# A minibinder for a Paenibacillus XRE-family regulator

The target was a DNA-binding transcriptional regulator from Paenibacillus with an XRE-family helix-turn-helix domain.

Target sequence: MLSQRLLALRKEKKLTQQEISKLLKMARTTYSGYENGSREPDNETLDKIANFFGVSVDYLLGRTEQKKQVLSESSRVLIDSLNLTDEEIMSRIKFEVDGIALEEEDIIRFIALVRTERAMKKNRDKTE

Starting binder: NPAGERPPLIPIEIVVTIDEDTPELRALARALGRPLGELLAREVRRRLGPDVQVIPPIFVRKAQ

Structure prediction before any mutation:
């Protein structure tokens, strides 16, 4: 099940095995082994792969048919349930882009943009 | 088609560090990392052209 879902997810992103293995910081032969079933990833590697694709480990392992969760929908639910201010988010979460830490001012602008962009652009919430 | 890859491919590595490893904070970190990646990809495409493929891998880890 994992092998089939990895193949489908990789093809959806239009990546070669060489490209995805570089992005996941693993050998191409290691990734190829996961995809063809000759090698099983450990839990830490499953987490890396799941995070990369934006899916759960349970989805990768075939334990759910729930496809990729829409991350923007999840963040809305989680922000509401945690009742966190921007300052609390800033104190609990740090961002690095290509190894460079984002400064507090930039993160505040980013959070504000995310909240504003959702309100101003089409909500791409699932229509169910 | 050279190399069979989608050229040009620009990876932008996003690392989100959370101070506690809880399902809620981990999910929030992923949820915030995605829009950051989309914003960065949009900026890269604006500067370099709409055909550029930007892949922002997002890694979530716990602080020490």
């Amino acid at each position: 099940m994992l092998s089939q879902r990895l193949l489908a997810l990789r093809k959806e992103k239009k990546l070669t095995q060489q490209e995805i293995s570089k992005l996941l910081k693993m050998a191409r032969t290691t990734y190829s082994g996961y995809e063809n079933g000759s090698r099983e990833p450990d839990n830490e590697t499953l987490d890396k792969i799941a995070n990369f694709f934006g899916v759960s480990v349970d989805y990768l392992l075939g334990r759910t048919e729930q496809k990729k969760q829409v991350l923007s929908e999840s963040s809305r639910v989680l922000i509401d349930s945690l009742n966190l201010t921007d300052e609390e988010i800033m104190s609990r979460i740090k961002f690095e882009v290509d190894g460079i830490a984002l400064e507090e001012e930039d993160i505040i602008r980013f959070i504000a943009l995310v909240r504003t962009e959702r309100a101003m652009k089409k909500n791409r919430d699932k229509t169910e | 088609n050279p190399a069979g890859e989608r050229p040009p491919l620009i990876p932008i590595e996003i690392v989100v560090t959370i101070d506690e490893d809880t399902p809620e904070l981990r999910a929030l970190a992923r949820a915030l990392g995605r829009p950051l990646g989309e914003l960065l990809a949009r900026e890269v495409r604006r500067r370099l052209g709409p055909d550029v493929q930007v892949i922002p891998p997002i890694f979530v880890r716990k602080a020490q």

All structures and binding outcomes here were predicted by computation, and none was measured.

## The binder's helix and the strand before it

Consider glutamine in place of binder Arg34. Relative to the starting design, the first reference, predicted affinity was lowered. This helix arginine had rested against target Leu71, a contact the shorter glutamine may have made less well. The mutant could not be placed reliably on the target and was dropped.

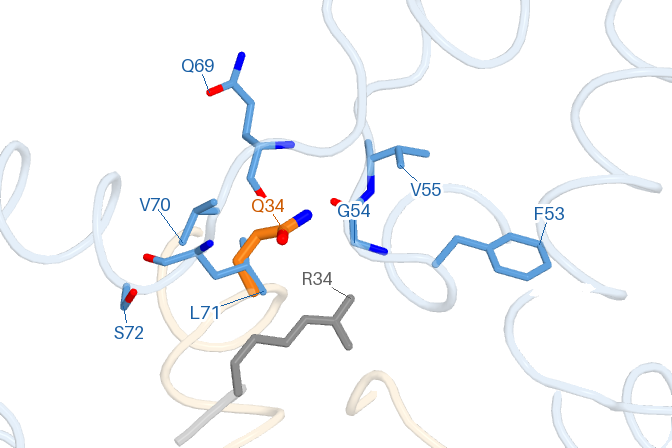
Glutamine (orange) in place of Arg34 (gray), overlaid on the earlier pose, with target residues including Gly54 and Leu71 in blue. Only one of the repeated predictions is pictured each time, with dashes for its possible hydrogen bonds; the text goes by what most predictions agree on, which may be fewer bonds.

The binding prediction for arginine in place of Ile14 and tryptophan in place of Leu25 was a large loss. Ile14, on the second strand, had grazed target Glu96, while Leu25 in the helix lay against target Arg92. With no dependable model of the mutant complex, the effects of charge and bulk could not be separated.

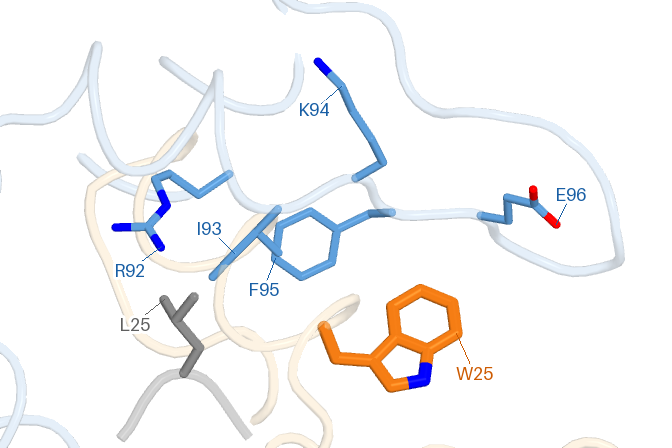
Tryptophan in place of Leu25, overlaid on the earlier pose, beside target Arg92 through Glu96.

Carrying proline in place of Glu5 and leucine in place of Ala29, the binder was predicted to be weaker than the reference. Glu5 had no lasting target contact, and Ala29 just reached target Ile93. Leucine may have crowded that side of the helix, but the binding geometry was uncertain.

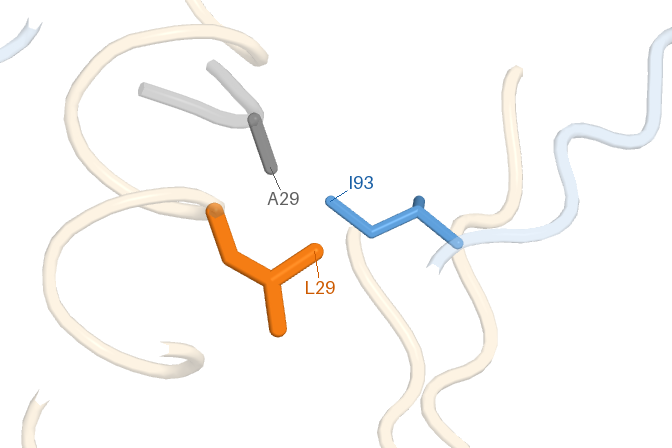
Leucine in place of Ala29, near target Ile93.

Consider glutamine in place of Glu13 and valine in place of Arg34. Predicted affinity fell sharply, and no trustworthy pose emerged. Glu13, in a loop, had formed a salt bridge with target Lys25, which neutral glutamine could not supply. Valine, branched close to the backbone, may also have suited the helix poorly.

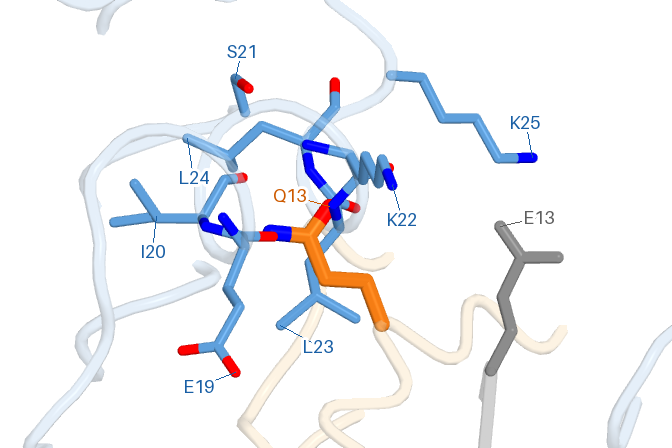
Glutamine in place of Glu13, overlaid on the earlier pose, near target Glu19 through Lys25.

The computed result for arginine in place of Pro35 was a gain in binding. Proline had touched target Phe110 and Val114. Arginine gave up Val114 but kept Phe110 and formed a salt bridge with target Glu117. That pairing, or the removal of a proline from mid-helix, plausibly helped. This mutant became the reference.

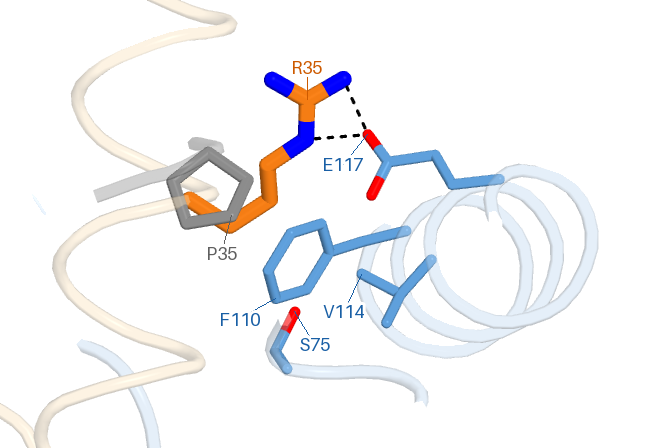
Arginine in place of Pro35, with target Phe110, Val114 and Glu117.

## The strands and the neighboring hydrophobic surfaces

Carrying aspartate in place of Val16 and tyrosine in place of Thr17, the binder was expected to be weaker than the reference. Tyrosine kept the backbone hydrogen bond to target Lys94 and added packing there and a hydrogen bond to target Glu96. Aspartate, however, put a charge against target Phe95, where valine had been, which may have outweighed those additions.

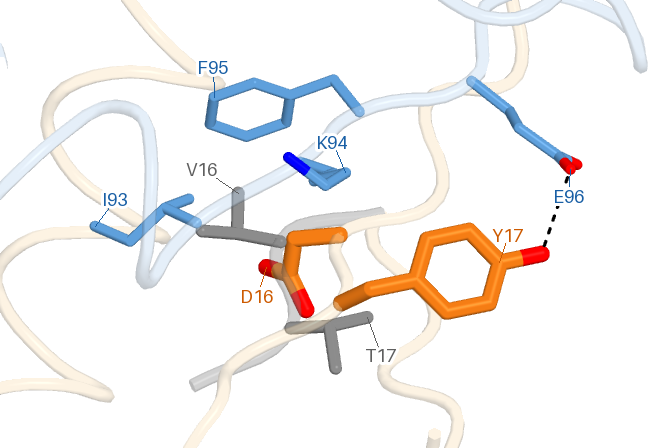
Aspartate in place of Val16 and tyrosine in place of Thr17, along target Ile93 through Glu96.

Consider glutamine in place of Glu24 and isoleucine in place of Leu36. Modelled affinity was greatly lowered, and the mutant's position on the target was unresolved. Glu24 had leaned on target Leu82, and Leu36 on target Phe95 and Phe110. Isoleucine's different branching may have fitted these rings badly, though neither change was tested alone.

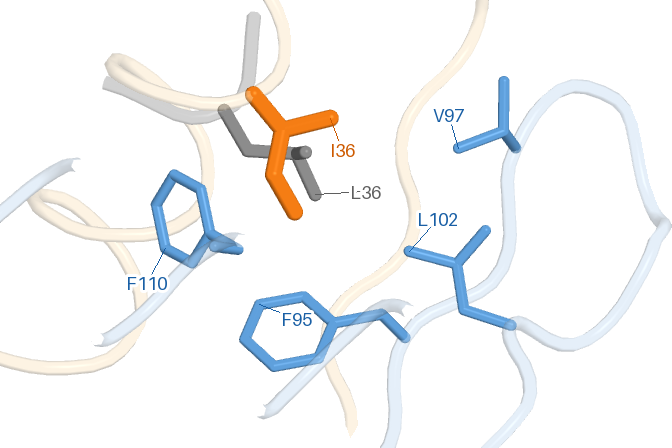
Isoleucine in place of Leu36, among target Phe95, Val97, Leu102 and Phe110.

The binding prediction for proline in place of Arg35 and phenylalanine in place of Ile55 was a loss. Restoring proline removed the salt bridge to target Glu117, undoing the earlier gain. On the third strand, phenylalanine kept target Leu15 and Phe52 but exchanged Leu23 for Lys13; its own effect was unclear.

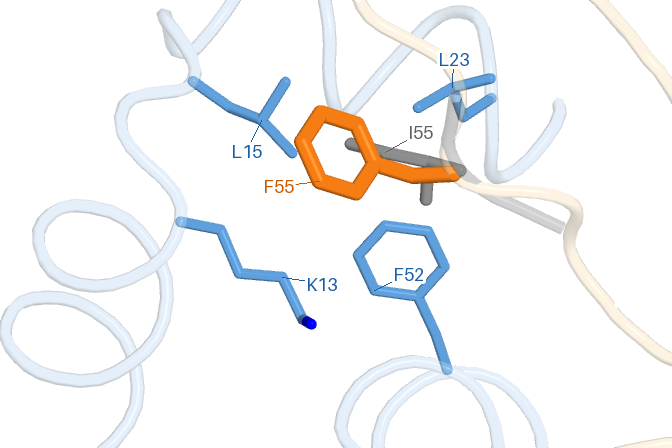
Phenylalanine in place of Ile55, with target Lys13, Leu15, Leu23 and Phe52.

Carrying isoleucine in place of Val15 and serine in place of Asp19, the binder was predicted to be stronger, and it became the reference. The two positions kept their backbone hydrogen bonds to target Glu96 and Arg92, respectively. Serine lost the salt bridge to Arg92, while binder Leu25 gained contact with that residue and binder Arg26 paired with target Asp47. Isoleucine's suitability for strands or these wider adjustments may have contributed.

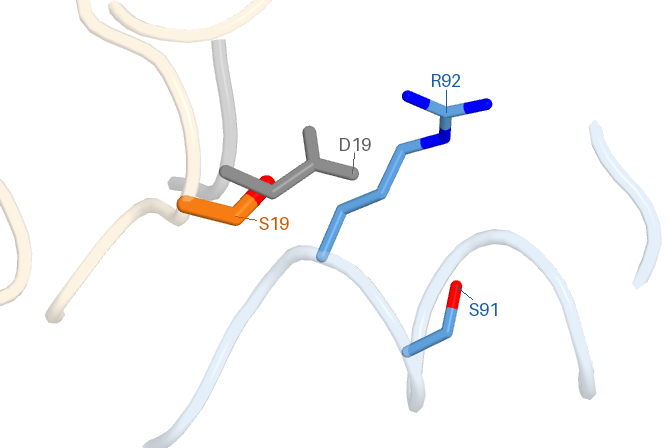
Serine in place of Asp19, beside target Ser91 and Arg92.

Consider asparagine in place of Gln53 and glutamine in place of Arg61. Predicted affinity was raised, and both changes were kept. Gln53 had hydrogen-bonded to the backbone of target Lys13; the shorter asparagine also engaged that of Lys14, perhaps a closer fit. Gln61 lost arginine's salt bridge to target Glu96, suggesting that this pairing was dispensable.

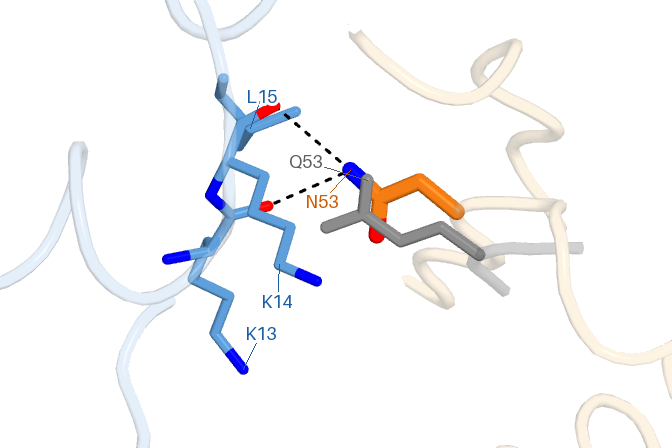
Asparagine in place of Gln53, beside target Lys13, Lys14 and Leu15.

The computed result for arginine in place of Ile12 and asparagine in place of Leu32 was a large loss of binding. Ile12 had only brushed target Val97 and Asp98, whereas Leu32 had nestled among target Ser75, Phe95, Phe110 and Ile111. Burying a polar amide in that mostly oily patch was probably costly, although no reliable pose was available to confirm it.

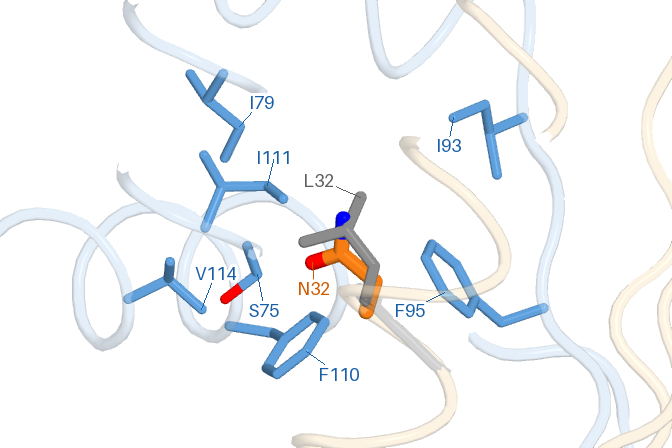
Asparagine in place of Leu32, overlaid on the earlier pose, among target Ser75, Phe95, Phe110 and Ile111.

Carrying tryptophan in place of Asn53 and aspartate in place of Phe59, the binder was expected to be far weaker than the reference. Tryptophan lay against target Lys13 but lost asparagine's hydrogen bonds to the target backbone. On the fourth strand, Phe59 had rested on target Lys25, and aspartate found no stable partner despite its complementary charge. Either loss could have mattered.

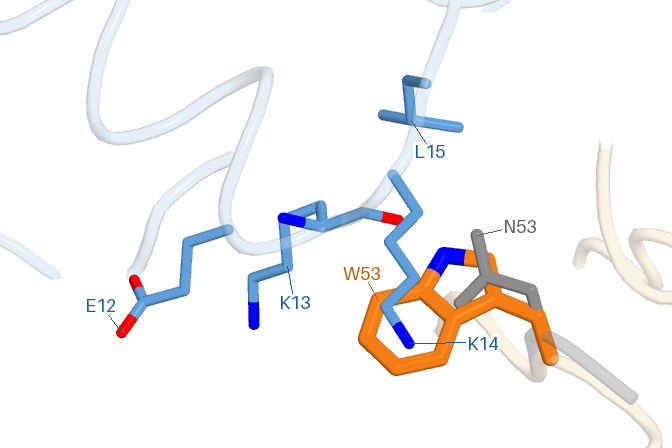
Tryptophan in place of Asn53, near target Glu12 through Leu15.

## The margins of the interface

Consider leucine in place of Thr17 and isoleucine in place of Arg34. Predicted affinity was about the same, so the reference stayed. Leucine preserved the backbone bond to target Lys94 and added packing with Lys94 and Glu96. Isoleucine still touched target Leu71 but lost the hydrogen bond to the backbone of target Asn51. Gains and losses may have cancelled.

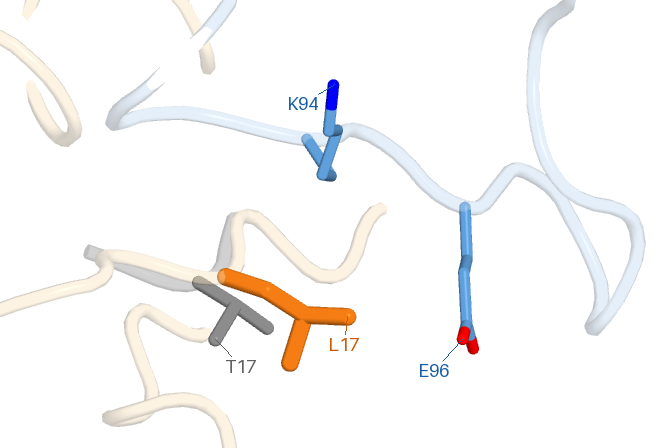
Leucine in place of Thr17, with target Lys94 and Glu96.

The binding prediction for leucine in place of Glu13 and tyrosine in place of Ala27 was a loss. Leucine kept the backbone-mediated bonds to target Asp98 but gave up the salt bridge to target Lys25. Tyrosine reached target Leu71, whereas alanine had only skimmed Leu78. Both mutants lacking Glu13 fared poorly, suggesting that its charge mattered, though each carried another change.

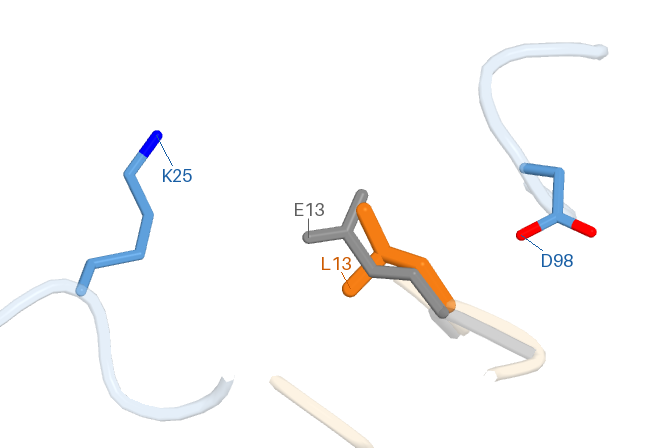
Leucine in place of Glu13, with target Lys25 and Asp98.

Carrying serine in place of Leu28 and valine in place of Pro57, the binder was predicted to bind much like the reference, which was retained. Serine surrendered leucine's packing with target Leu78, Ile79, Leu82 and Ile93. However, binder Ala31 and Leu32 picked up Leu78, and valine added target Leu23 alongside Phe52, possibly compensating.

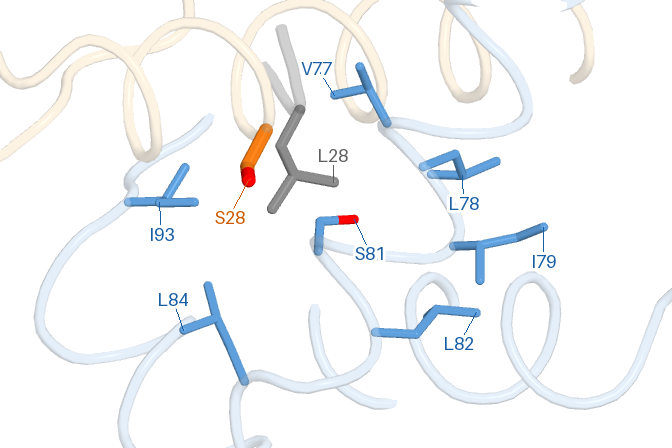
Serine in place of Leu28, near target Leu78, Ile79, Leu82 and Ile93.

Consider proline in place of Asn1 and glutamate in place of Arg34. Modelled affinity was lowered. Position 1 stayed free of the target, while glutamate lost arginine's contacts with target Asn51 and Leu71. The charge reversal was thus the likelier cause, though it was not isolated.

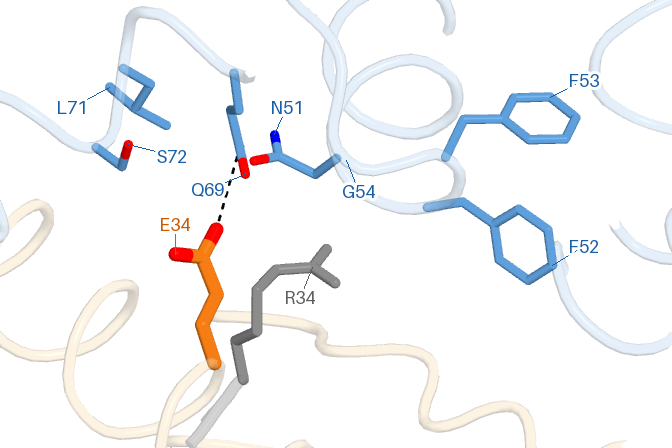
Glutamate in place of Arg34, near target Asn51 and Leu71.

The computed result for arginine in place of Ile15 and tyrosine in place of Asn53 was a loss of binding. Arginine maintained the backbone pairing with target Glu96 but formed no salt bridge to it. Tyrosine bonded to the backbone of target Lys13 and no longer to Lys14, again suggesting that compact asparagine fitted this spot better.

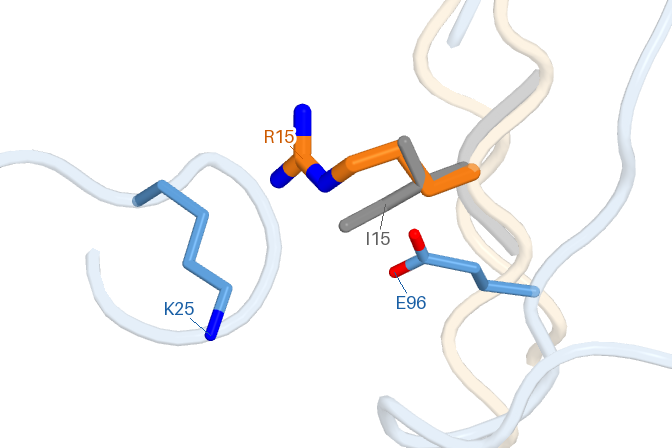
Arginine in place of Ile15, with target Lys25 and Glu96.

## The binder's amino-terminal loop and helix

Carrying proline in place of Ala3 and tyrosine in place of Arg45, the binder was predicted to be stronger, and it became the reference. Neither the loop position nor the helix position held a persistent target contact before or after, so their contacts did not explain the gain.

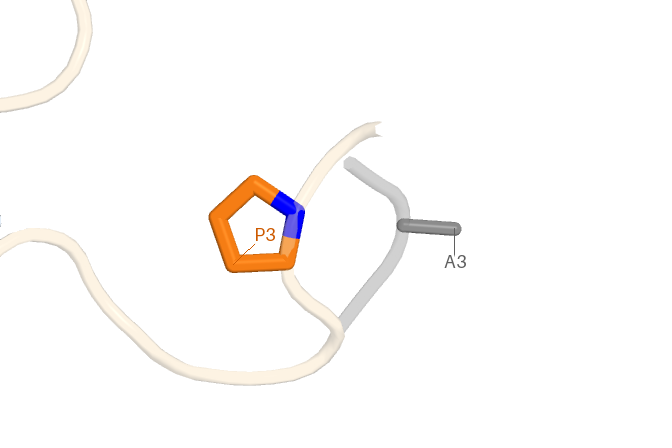
Proline in place of Ala3, with the old binder overlaid on the new pose and no target residue close enough to draw.

Consider valine in place of Leu32 and proline in place of Leu36. Predicted affinity dropped steeply. Both leucines had touched target Phe95 and Phe110; of these rings, valine kept only Phe95 and proline only Phe110. Binder Arg30 and Arg34 also lost their bonds to target Asp47 and Asn51. Smaller side chains and a proline-distorted helix were plausible causes.

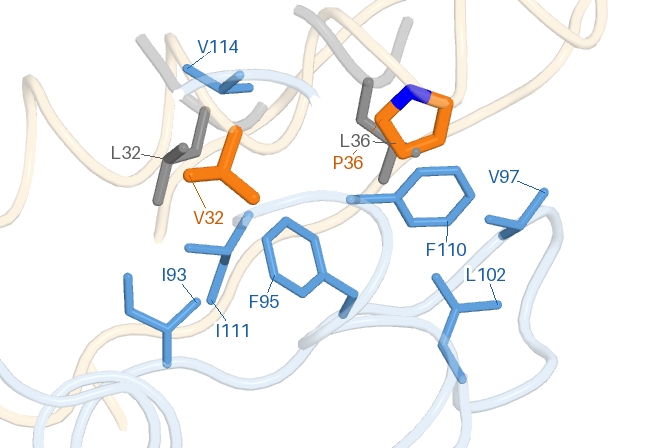
Valine in place of Leu32 and proline in place of Leu36, among target Phe95, Phe110, Ile111 and Val114.

## The whole interface

The best design carried Pro3, Ile15, Ser19, Arg35, Tyr45, Asn53 and Gln61. Its interface was modelled with confidence, and its predicted binding was far better than that of the starting design.

Final binder: NPPGERPPLIPIEIIVTISEDTPELRALARALGRRLGELLAREVYRRLGPDVNVIPPIFVQKAQ

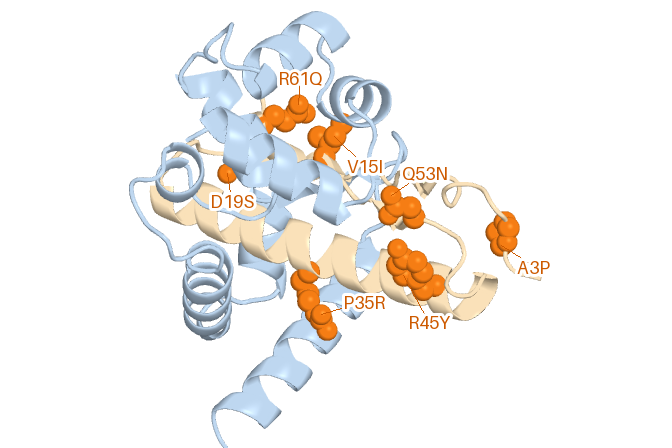
The final complex, with the target pale blue, the binder pale orange and side chains that differ from the start as orange spheres.

The predictions favored a binder whose positions 13, 15, 17 and 19 paired through their backbones with target Asp98, Glu96, Lys94 and Arg92. Beside that pairing, they favored hydrophobic side chains: binder Val16 against target Phe95, and Leu32 and Leu36 against both Phe95 and Phe110. Binder Ile55 and Pro57 covered target Phe52, with the ring of binder Phe59 against target lysines.

The preferred polar residues were arginine at binder position 35 for target Glu117, glutamate at 13 for target Lys25, and asparagine at 53 for the backbone of target Lys13 and Lys14. Of these, only Arg35 was tested alone.

The predictions argued against polar or charged residues facing target Phe95, shortened or differently branched replacements for binder Leu32 and Leu36, mid-helix prolines, large aromatics at 53, and glutamine or glutamate at 34. Most of those cautions were inferred from paired changes.